# Reading an antibody's interface with a nucleotidyltransferase

The target was a nucleotidyltransferase, or possibly one domain of it: MRASEILAANRQRVLGIVEAHGARNVRVFGSVLRGADKEGSDVDLLVDMPAGTSLFDIAGLQLELQDALGIKVDLCTEGELHLLLKDEILAEARPL

The starting binder was an antibody Fv: VH: QVQLQQSGPRLVRPSQTLSLTCAISGDSISNIRAGWSWIRQSPSRGLEWLGRTSYVNGFYDDYAVSVKSRITVNPDTSRNQFTLQLNSVTPEDTALYYCARLPVPTPSGNRGFDYWGQGTLVTVSS VL: QSALTQPASVSGSPGQSITISCTGTSSDIGGFNYVSWYQQHPDKAPKVLLYEVSKRASGVSSRFSGSKSGNTASLTISGLQAEDQADYHCSSYTSNSIYVFGGGTKLTVL

The predicted pose of the binder on its target:
Amino acid sequence: MRASEILAANRQRVLGIVEAHGARNVRVFGSVLRGADKEGSDVDLLVDMPAGTSLFDIAGLQLELQDALGIKVDLCTEGELHLLLKDEILAEARPL
Amino acid sequence: QVQLQQSGPRLVRPSQTLSLTCAISGDSISNIRAGWSWIRQSPSRGLEWLGRTSYVNGFYDDYAVSVKSRITVNPDTSRNQFTLQLNSVTPEDTALYYCARLPVPTPSGNRGFDYWGQGTLVTVSS
Amino acid sequence: QSALTQPASVSGSPGQSITISCTGTSSDIGGFNYVSWYQQHPDKAPKVLLYEVSKRASGVSSRFSGSKSGNTASLTISGLQAEDQADYHCSSYTSNSIYVFGGGTKLTVL
Repeated sequence: MRASEILAANRQRVLGIVEAHGARNVRVFGSVLRGADKEGSDVDLLVDMPAGTSLFDIAGLQLELQDALGIKVDLCTEGELHLLLKDEILAEARPL
Repeated sequence: QVQLQQSGPRLVRPSQTLSLTCAISGDSISNIRAGWSWIRQSPSRGLEWLGRTSYVNGFYDDYAVSVKSRITVNPDTSRNQFTLQLNSVTPEDTALYYCARLPVPTPSGNRGFDYWGQGTLVTVSS
Repeated sequence: QSALTQPASVSGSPGQSITISCTGTSSDIGGFNYVSWYQQHPDKAPKVLLYEVSKRASGVSSRFSGSKSGNTASLTISGLQAEDQADYHCSSYTSNSIYVFGGGTKLTVL
């Protein structure tokens, strides 16, 4: 099953997990967004976290999403994006 | 079963450094699905989270603002333990100190501080 | 001064239900679904009862339930038993620190 299909089948579960962590504005980017995903592809997600959120909490959300989906999830926030890539990812990303 | 065993001196003089150790069995200090915290309890303040070390692409530390200038939490992978160092203590640092684990949520796992050490009453007095 | 406000004490008789409140702000309880409750008997470390507002930790009786509304979380203990006499602490994730605790509530079973 492709990563995009797994994500679509679990949309509400993902939104519930994200909300439980206080995160907002879940967006997809990367290969799943472009329709270039294959079986075994990672899911690239971008979220807004409250100011002051620690890397431990961001990693915890990522791991919970991975456990829920059974596939690798690369979870990013704006604070983690490299300056040179930030504008490209923000322009590309689409709401889940 | 995860067990946390605390050790360290119970009496510390003002201006000195409070140092406590928490030894972990049944889990690893490098477990990416857990963070390792120090929490203290006093009659005037109740429970107060002090700081944490966690393995997030290397060890990453978080500290409470109230103690950030004085605290260090050090992991030791070879002994599977972590320490609290609190510098420049005053009598207001007198408290019952706990180490505790905070797991990352899983579909079948617990959350919140699920394993605690036995507690160490530290008195700061001349 | 605790970041979260709990009543200092509550009491109930065996078999009754009691509720303990925990009030914070939009920066903690109101902004996150990451509220936990701990039971602490005398001379013991706290033990987690509930997490994520309403989920019971492993081995915790269904007599313990949790909820939140706005900036207030609640722990309800139904079918009160003598062994429930303990201190109860709430905690929440906050946007400026990892966790804050309430001041604690002493439950007396009459």

The site in question comprised the target's helical residues Ala20, His21, Leu55, Phe56, Asp57, Ala59, Gly60, Leu63, Glu64 and Asp67, plus a loop from Ala51 to Ser54. Numbering runs sequentially along each chain and follows no antibody scheme. The structures and binding effects described here, however plausible, were computed and never measured.

Each step made one replacement in the parent sequence, meaning the best design so far, and only improvements were carried forward. The starting Fv could not be placed reliably on the target, so its contacts were unknown.

## CDR-H2 and CDR-L1

Step 1 put an aromatic ring in place of a positive charge with heavy-chain p.Arg52Tyr, in CDR-H2. Compared with the parent sequence, it produced looser predicted binding. The variant also lacked a dependable pose, leaving the cause open.

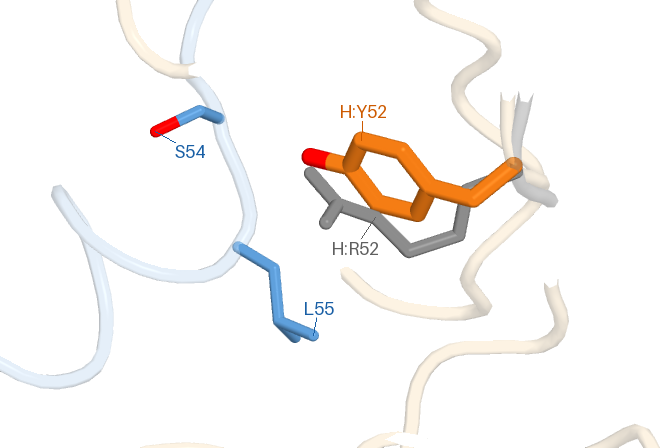
Heavy-chain p.Arg52Tyr, with the old side chain in gray, the new one in orange, and target Ser54 and Leu55 in blue. The close-ups each come from a single predicted structure, whose polar contacts are dashed; the text goes by what most predictions agree on, which may be fewer bonds.

Step 2, heavy-chain p.Ser54Leu, made a small polar residue in the same loop larger and hydrophobic. Judged against the parent sequence, the variant's modelled hold was looser. No trustworthy contacts were available to explain why.

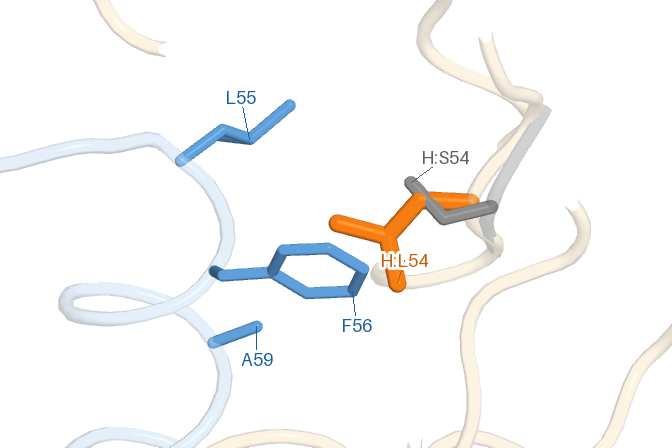
Heavy-chain p.Ser54Leu with target Leu55, Phe56 and Ala59.

Step 3 removed a ring from CDR-L1. With light-chain p.Phe32Thr, the binder was expected to bind about as tightly as before. Its placement remained uncertain, and the phenylalanine stayed.

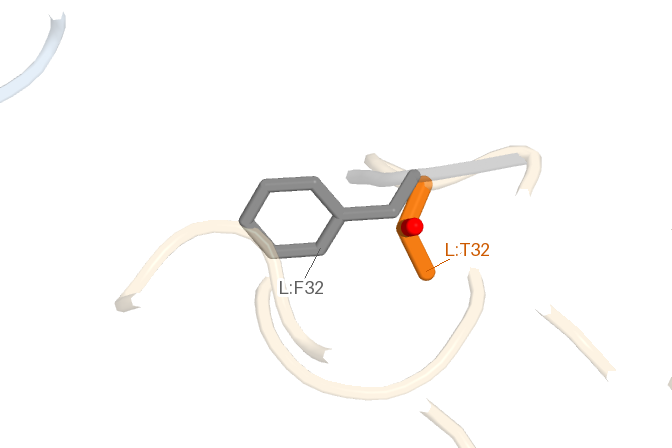
Light-chain p.Phe32Thr, with no target residue near enough to draw.

Step 4, heavy-chain p.Tyr60Lys, exchanged a CDR-H2 ring for a flexible, charged side chain. Next to the parent sequence, the variant was predicted to bind worse. Aromatic surface may have mattered, but there was no firm pose to support that reading.

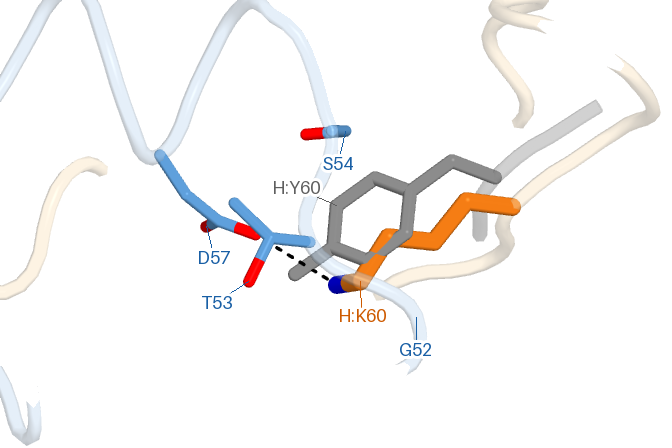
Heavy-chain p.Tyr60Lys with target Gly52, Thr53, Ser54 and Asp57.

## Along CDR-H3

Step 5 enlarged a compact hydrophobic residue. Swapping in heavy-chain p.Val104Tyr left the Fv a weaker predicted binder. Neither version settled convincingly on the target, so contacts could not explain the loss.

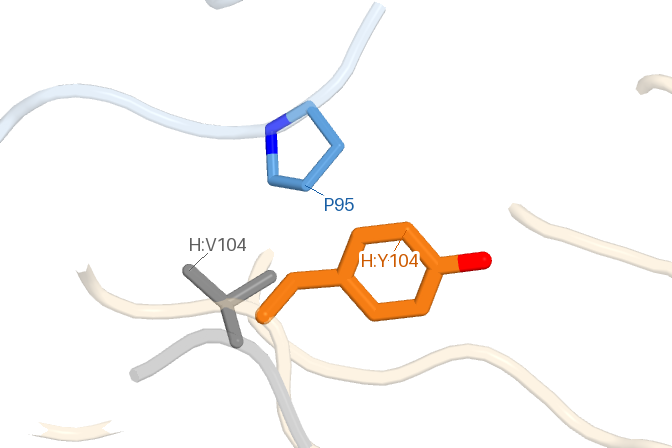
Heavy-chain p.Val104Tyr with target Pro95.

Step 6, heavy-chain p.Pro107Ser, replaced a rigid proline whose contacts were likewise unknown. Binding was expected to be far stronger than the parent sequence's, and the replacement was kept.

The complex now had a credible pose, in which the serine made backbone hydrogen bonds to target His21 and Glu64 and a side-chain hydrogen bond to Glu64. Proline lacks both a backbone NH and a hydroxyl, and it restricts a loop's shape. Serine probably let the loop settle against these polar partners while adding little bulk.

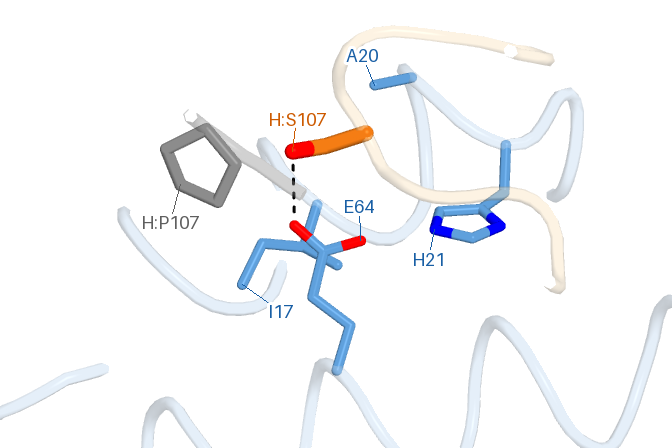
Heavy-chain p.Pro107Ser with target Ile17, Ala20, His21 and Glu64.

Step 7, heavy-chain p.Leu102Ser, shortened a leucine that rested against target Phe56. Compared with the parent sequence, it produced tighter computed binding and was carried forward. The serine only grazed Phe56, and light-chain Ser97 lost a hydrogen bond to the backbone of target Gly52. Those losses did not explain the gain, though a smaller residue may have eased crowding.

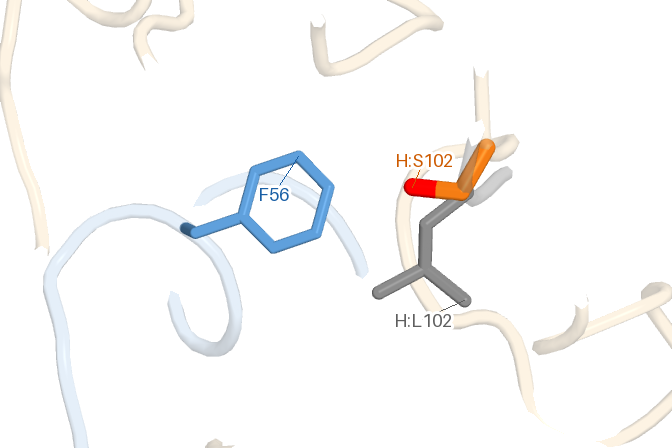
Heavy-chain p.Leu102Ser with target Phe56.

## Facing the target's helices

Step 8, heavy-chain p.Val56Asp, changed a CDR-H2 valine that nestled against target Leu55 and Ala59. Judged against the parent sequence, the predicted hold was far looser. The variant could no longer be placed reliably. Pressing a carboxylate against hydrophobic side chains would strip away its water without offering a partner, a likely reason for the drop.

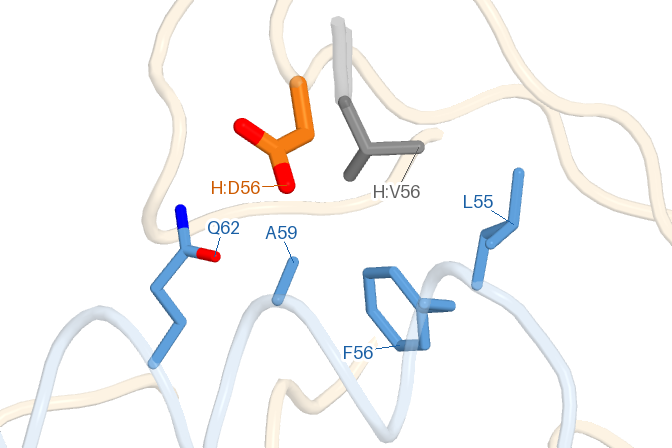
Heavy-chain p.Val56Asp with target Leu55, Phe56, Ala59 and Gln62.

Step 9, light-chain p.Tyr34Ala, trimmed a CDR-L1 tyrosine that just brushed target Ala20. The binder was expected to bind more tightly, and this variant became the parent sequence. Alanine made no consistent target contact, so no new interaction explained the benefit. Perhaps the ring had been an obstacle at the rim.

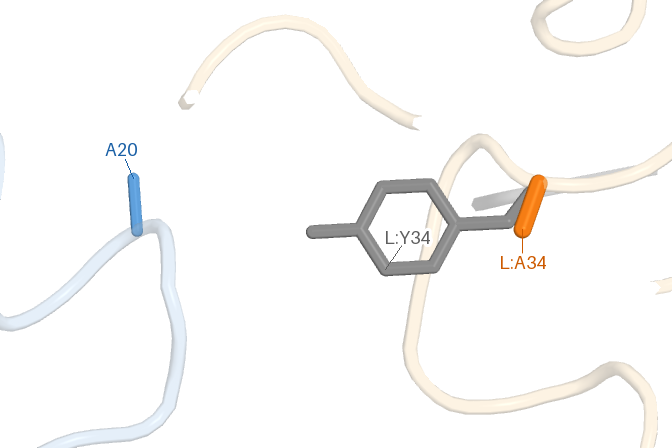
Light-chain p.Tyr34Ala with target Ala20.

Step 10, heavy-chain p.Ile32Leu, moved the branch point of a CDR-H1 side chain that leaned on target Leu63. Next to the parent sequence, the variant bound about equally well in the prediction and was not kept. Leucine made only glancing contact with Leu63, suggesting that a close fit here was not critical.

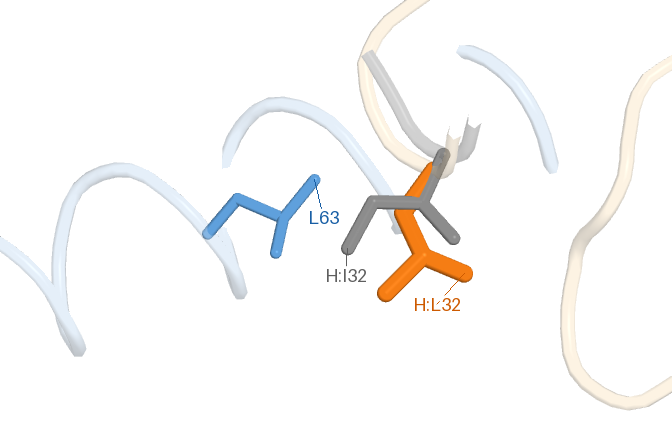
Heavy-chain p.Ile32Leu with target Leu63.

Step 11, heavy-chain p.Ser107Lys, replaced the serine hydrogen-bonded to target His21 and Glu64. The swap left the Fv a far weaker predicted binder. Lysine retained the backbone bonds and lay against target Ala20 and Glu64, but lost the side-chain bond. Although its charge complemented the glutamate's, it formed no salt bridge and was probably too long for the space.

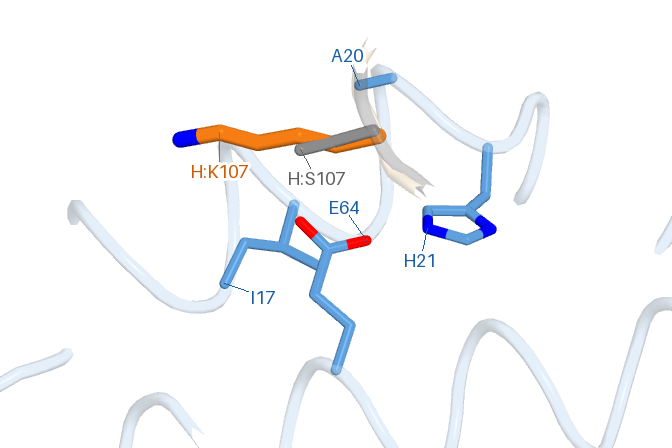
Heavy-chain p.Ser107Lys with target Ile17, Ala20, His21 and Glu64.

Step 12, heavy-chain p.Ser107Pro, returned that same hydrogen-bonding serine to proline. Expected binding was far weaker than the parent sequence's. Proline still sat against target His21 and Glu64, but the hydrogen bonds were gone. Simply occupying the spot was apparently not enough.

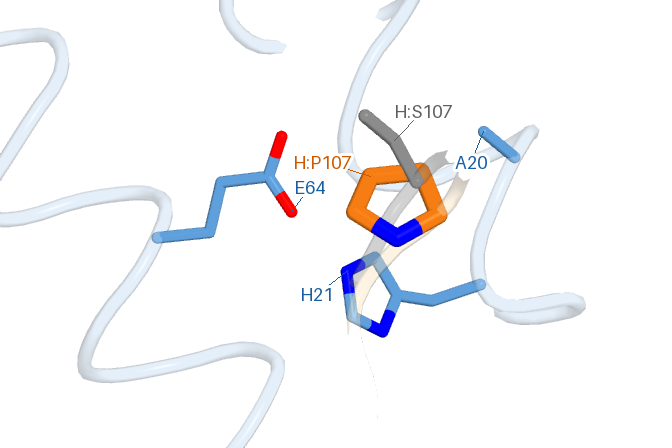
Heavy-chain p.Ser107Pro with target Ala20, His21 and Glu64.

## CDR-H1 and CDR-H2

Step 13, heavy-chain p.Gly35Arg, added a long, charged side chain where a CDR-H1 glycine skimmed target Phe56. Compared with the parent sequence, it produced far looser predicted binding. No reliable pose remained. Arginine may have crowded the target's ring or distorted the binder's loop.

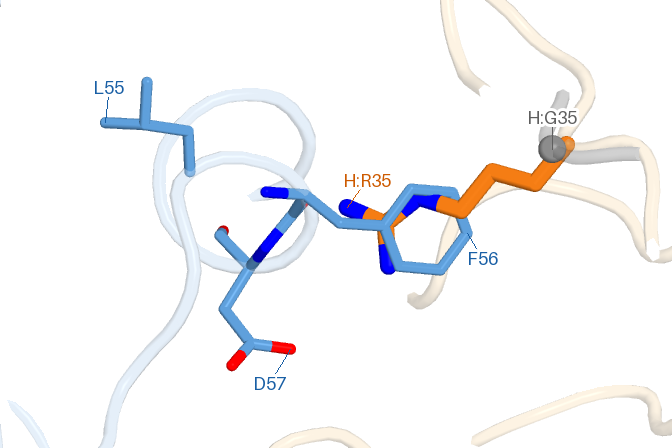
Heavy-chain p.Gly35Arg with target Leu55, Phe56 and Asp57.

Step 14, heavy-chain p.Arg33Asn, changed a CDR-H1 arginine that lay along target Leu63 and formed a salt bridge with Asp67. Judged against the parent sequence, the modelled hold was looser. The shorter, neutral asparagine scarcely reached Leu63 and lost the bridge, so arginine's length and charge probably both contributed.

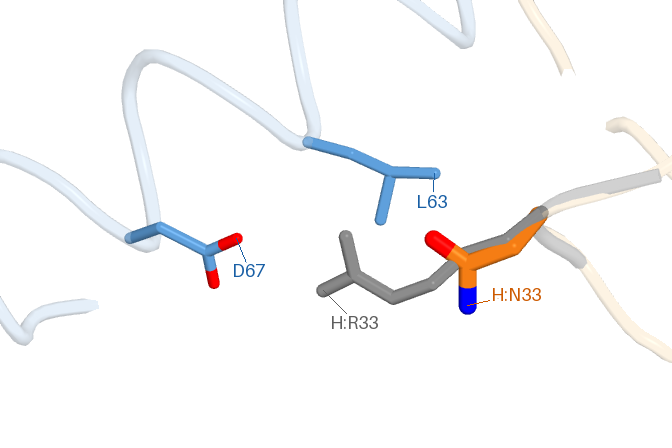
Heavy-chain p.Arg33Asn with target Leu63 and Asp67.

Step 15, heavy-chain p.Arg52Val, shortened the CDR-H2 arginine, which in this parent sequence pressed against target Phe56. The binder was expected to bind about as tightly, so arginine stayed.

The new valine had no lasting target contact, but its neighbours rearranged. Heavy-chain Val56 and Tyr60 gained contact with target Phe56, while heavy-chain Ser54 lost it, and heavy-chain Val56 let go of target Leu55. The gains and losses may have roughly cancelled.

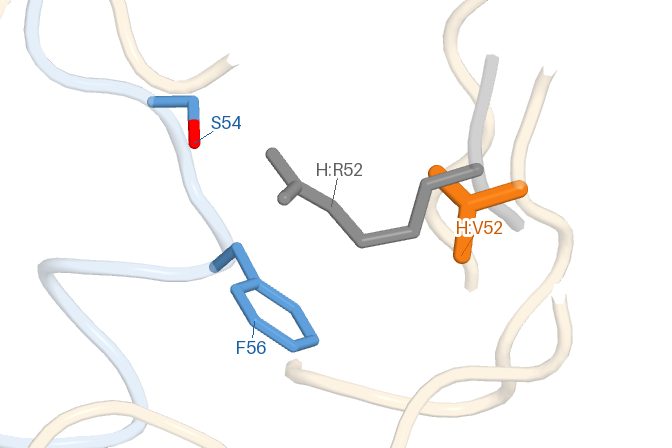
Heavy-chain p.Arg52Val with target Ser54 and Phe56.

## Around target Glu64, Asp57 and Phe56

Step 16, heavy-chain p.Ser107Asn, put another neutral polar residue in place of the serine bonded to target His21 and Glu64. Next to the parent sequence, the variant was predicted to bind far worse. Asparagine preserved both the backbone and side-chain hydrogen bonding and added packing against target Ala20 and Glu64, so contacts alone did not explain the result. As with lysine, extra bulk was a plausible cause.

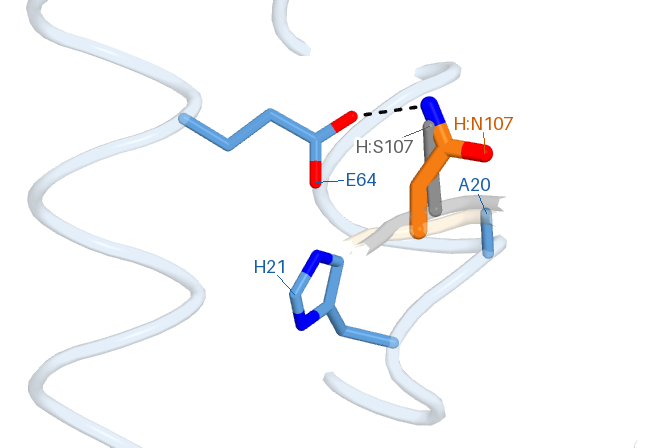
Heavy-chain p.Ser107Asn with target Ala20, His21 and Glu64.

Step 17, light-chain p.Tyr93Phe, removed the hydroxyl from a CDR-L3 tyrosine that rested on target Phe56 and Asp57 and hydrogen-bonded to Asp57. The swap left a weaker predicted binder. Phenylalanine kept the packing without the bond, which pointed to the hydroxyl as a useful partner for the target's carboxylate.

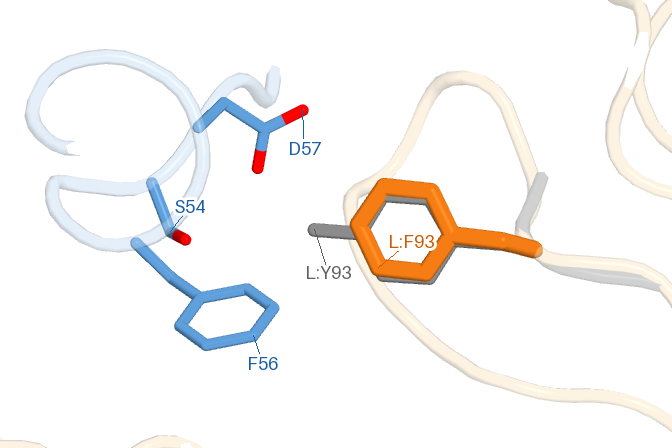
Light-chain p.Tyr93Phe with target Ser54, Phe56 and Asp57.

Step 18, heavy-chain p.Arg52Thr, revisited the arginine lying against target Phe56. Binding was expected to be weaker than the parent sequence's. Threonine made no persistent target contact, and light-chain Ser97 lost its hydrogen bond to the backbone of target Ser54. The similarly sized valine had been tolerated, while tyrosine had fared worse in the starting design, so the response of neighbouring residues may have mattered more than size alone.

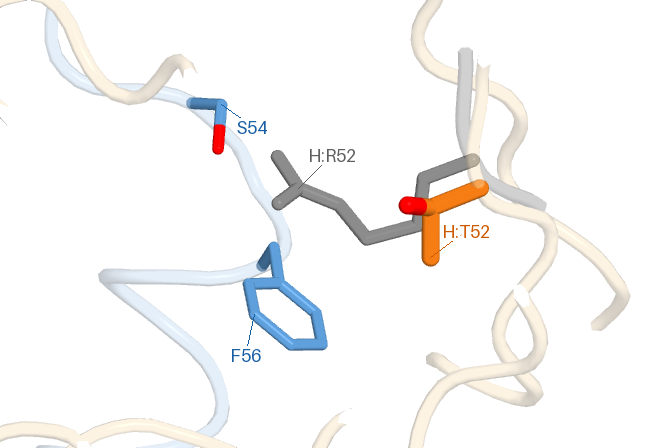
Heavy-chain p.Arg52Thr with target Ser54 and Phe56.

## The whole interface

The best design combined heavy-chain p.Pro107Ser and p.Leu102Ser with light-chain p.Tyr34Ala. It was predicted to bind far better than the start, and its interface was modelled with moderate confidence.

Its sequence was: VH: QVQLQQSGPRLVRPSQTLSLTCAISGDSISNIRAGWSWIRQSPSRGLEWLGRTSYVNGFYDDYAVSVKSRITVNPDTSRNQFTLQLNSVTPEDTALYYCARSPVPTSSGNRGFDYWGQGTLVTVSS VL: QSALTQPASVSGSPGQSITISCTGTSSDIGGFNAVSWYQQHPDKAPKVLLYEVSKRASGVSSRFSGSKSGNTASLTISGLQAEDQADYHCSSYTSNSIYVFGGGTKLTVL

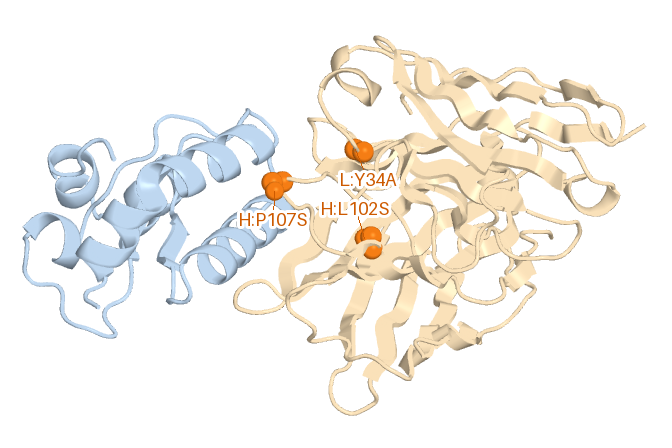
The final complex, with the target in pale blue, the binder in pale orange, and side chains that differ from the start as orange spheres.

The predictions favored a close-fitting cover for the target's hydrophobic patch. Heavy-chain Arg52, Ser54, Val104 and Pro105 joined light-chain Tyr93 around target Phe56, while heavy-chain Val56 and Tyr60 covered target Leu55. In the heavy chain, compact residues were preferred at 54 and 104 and a ring at 60, although those comparisons lacked reliable poses. Position 56 appeared to need a nonpolar side chain.

Around that patch, they favored specific polar partners: a small serine at heavy-chain 107 for target His21 and Glu64, a long, positive arginine at heavy-chain 33 for target Asp67, and a tyrosine hydroxyl at light-chain 93 for target Asp57. Heavy-chain Asp62 and light-chain Ser97 also hydrogen-bonded to target Ser54, but neither was varied.

Smaller side chains were favored at heavy-chain 102 and light-chain 34, even at the cost of contact. The choices to avoid most, on these predictions, all lay in the heavy chain: a negative charge at 56, a bulky charged residue at 35, and proline or a larger side chain at 107.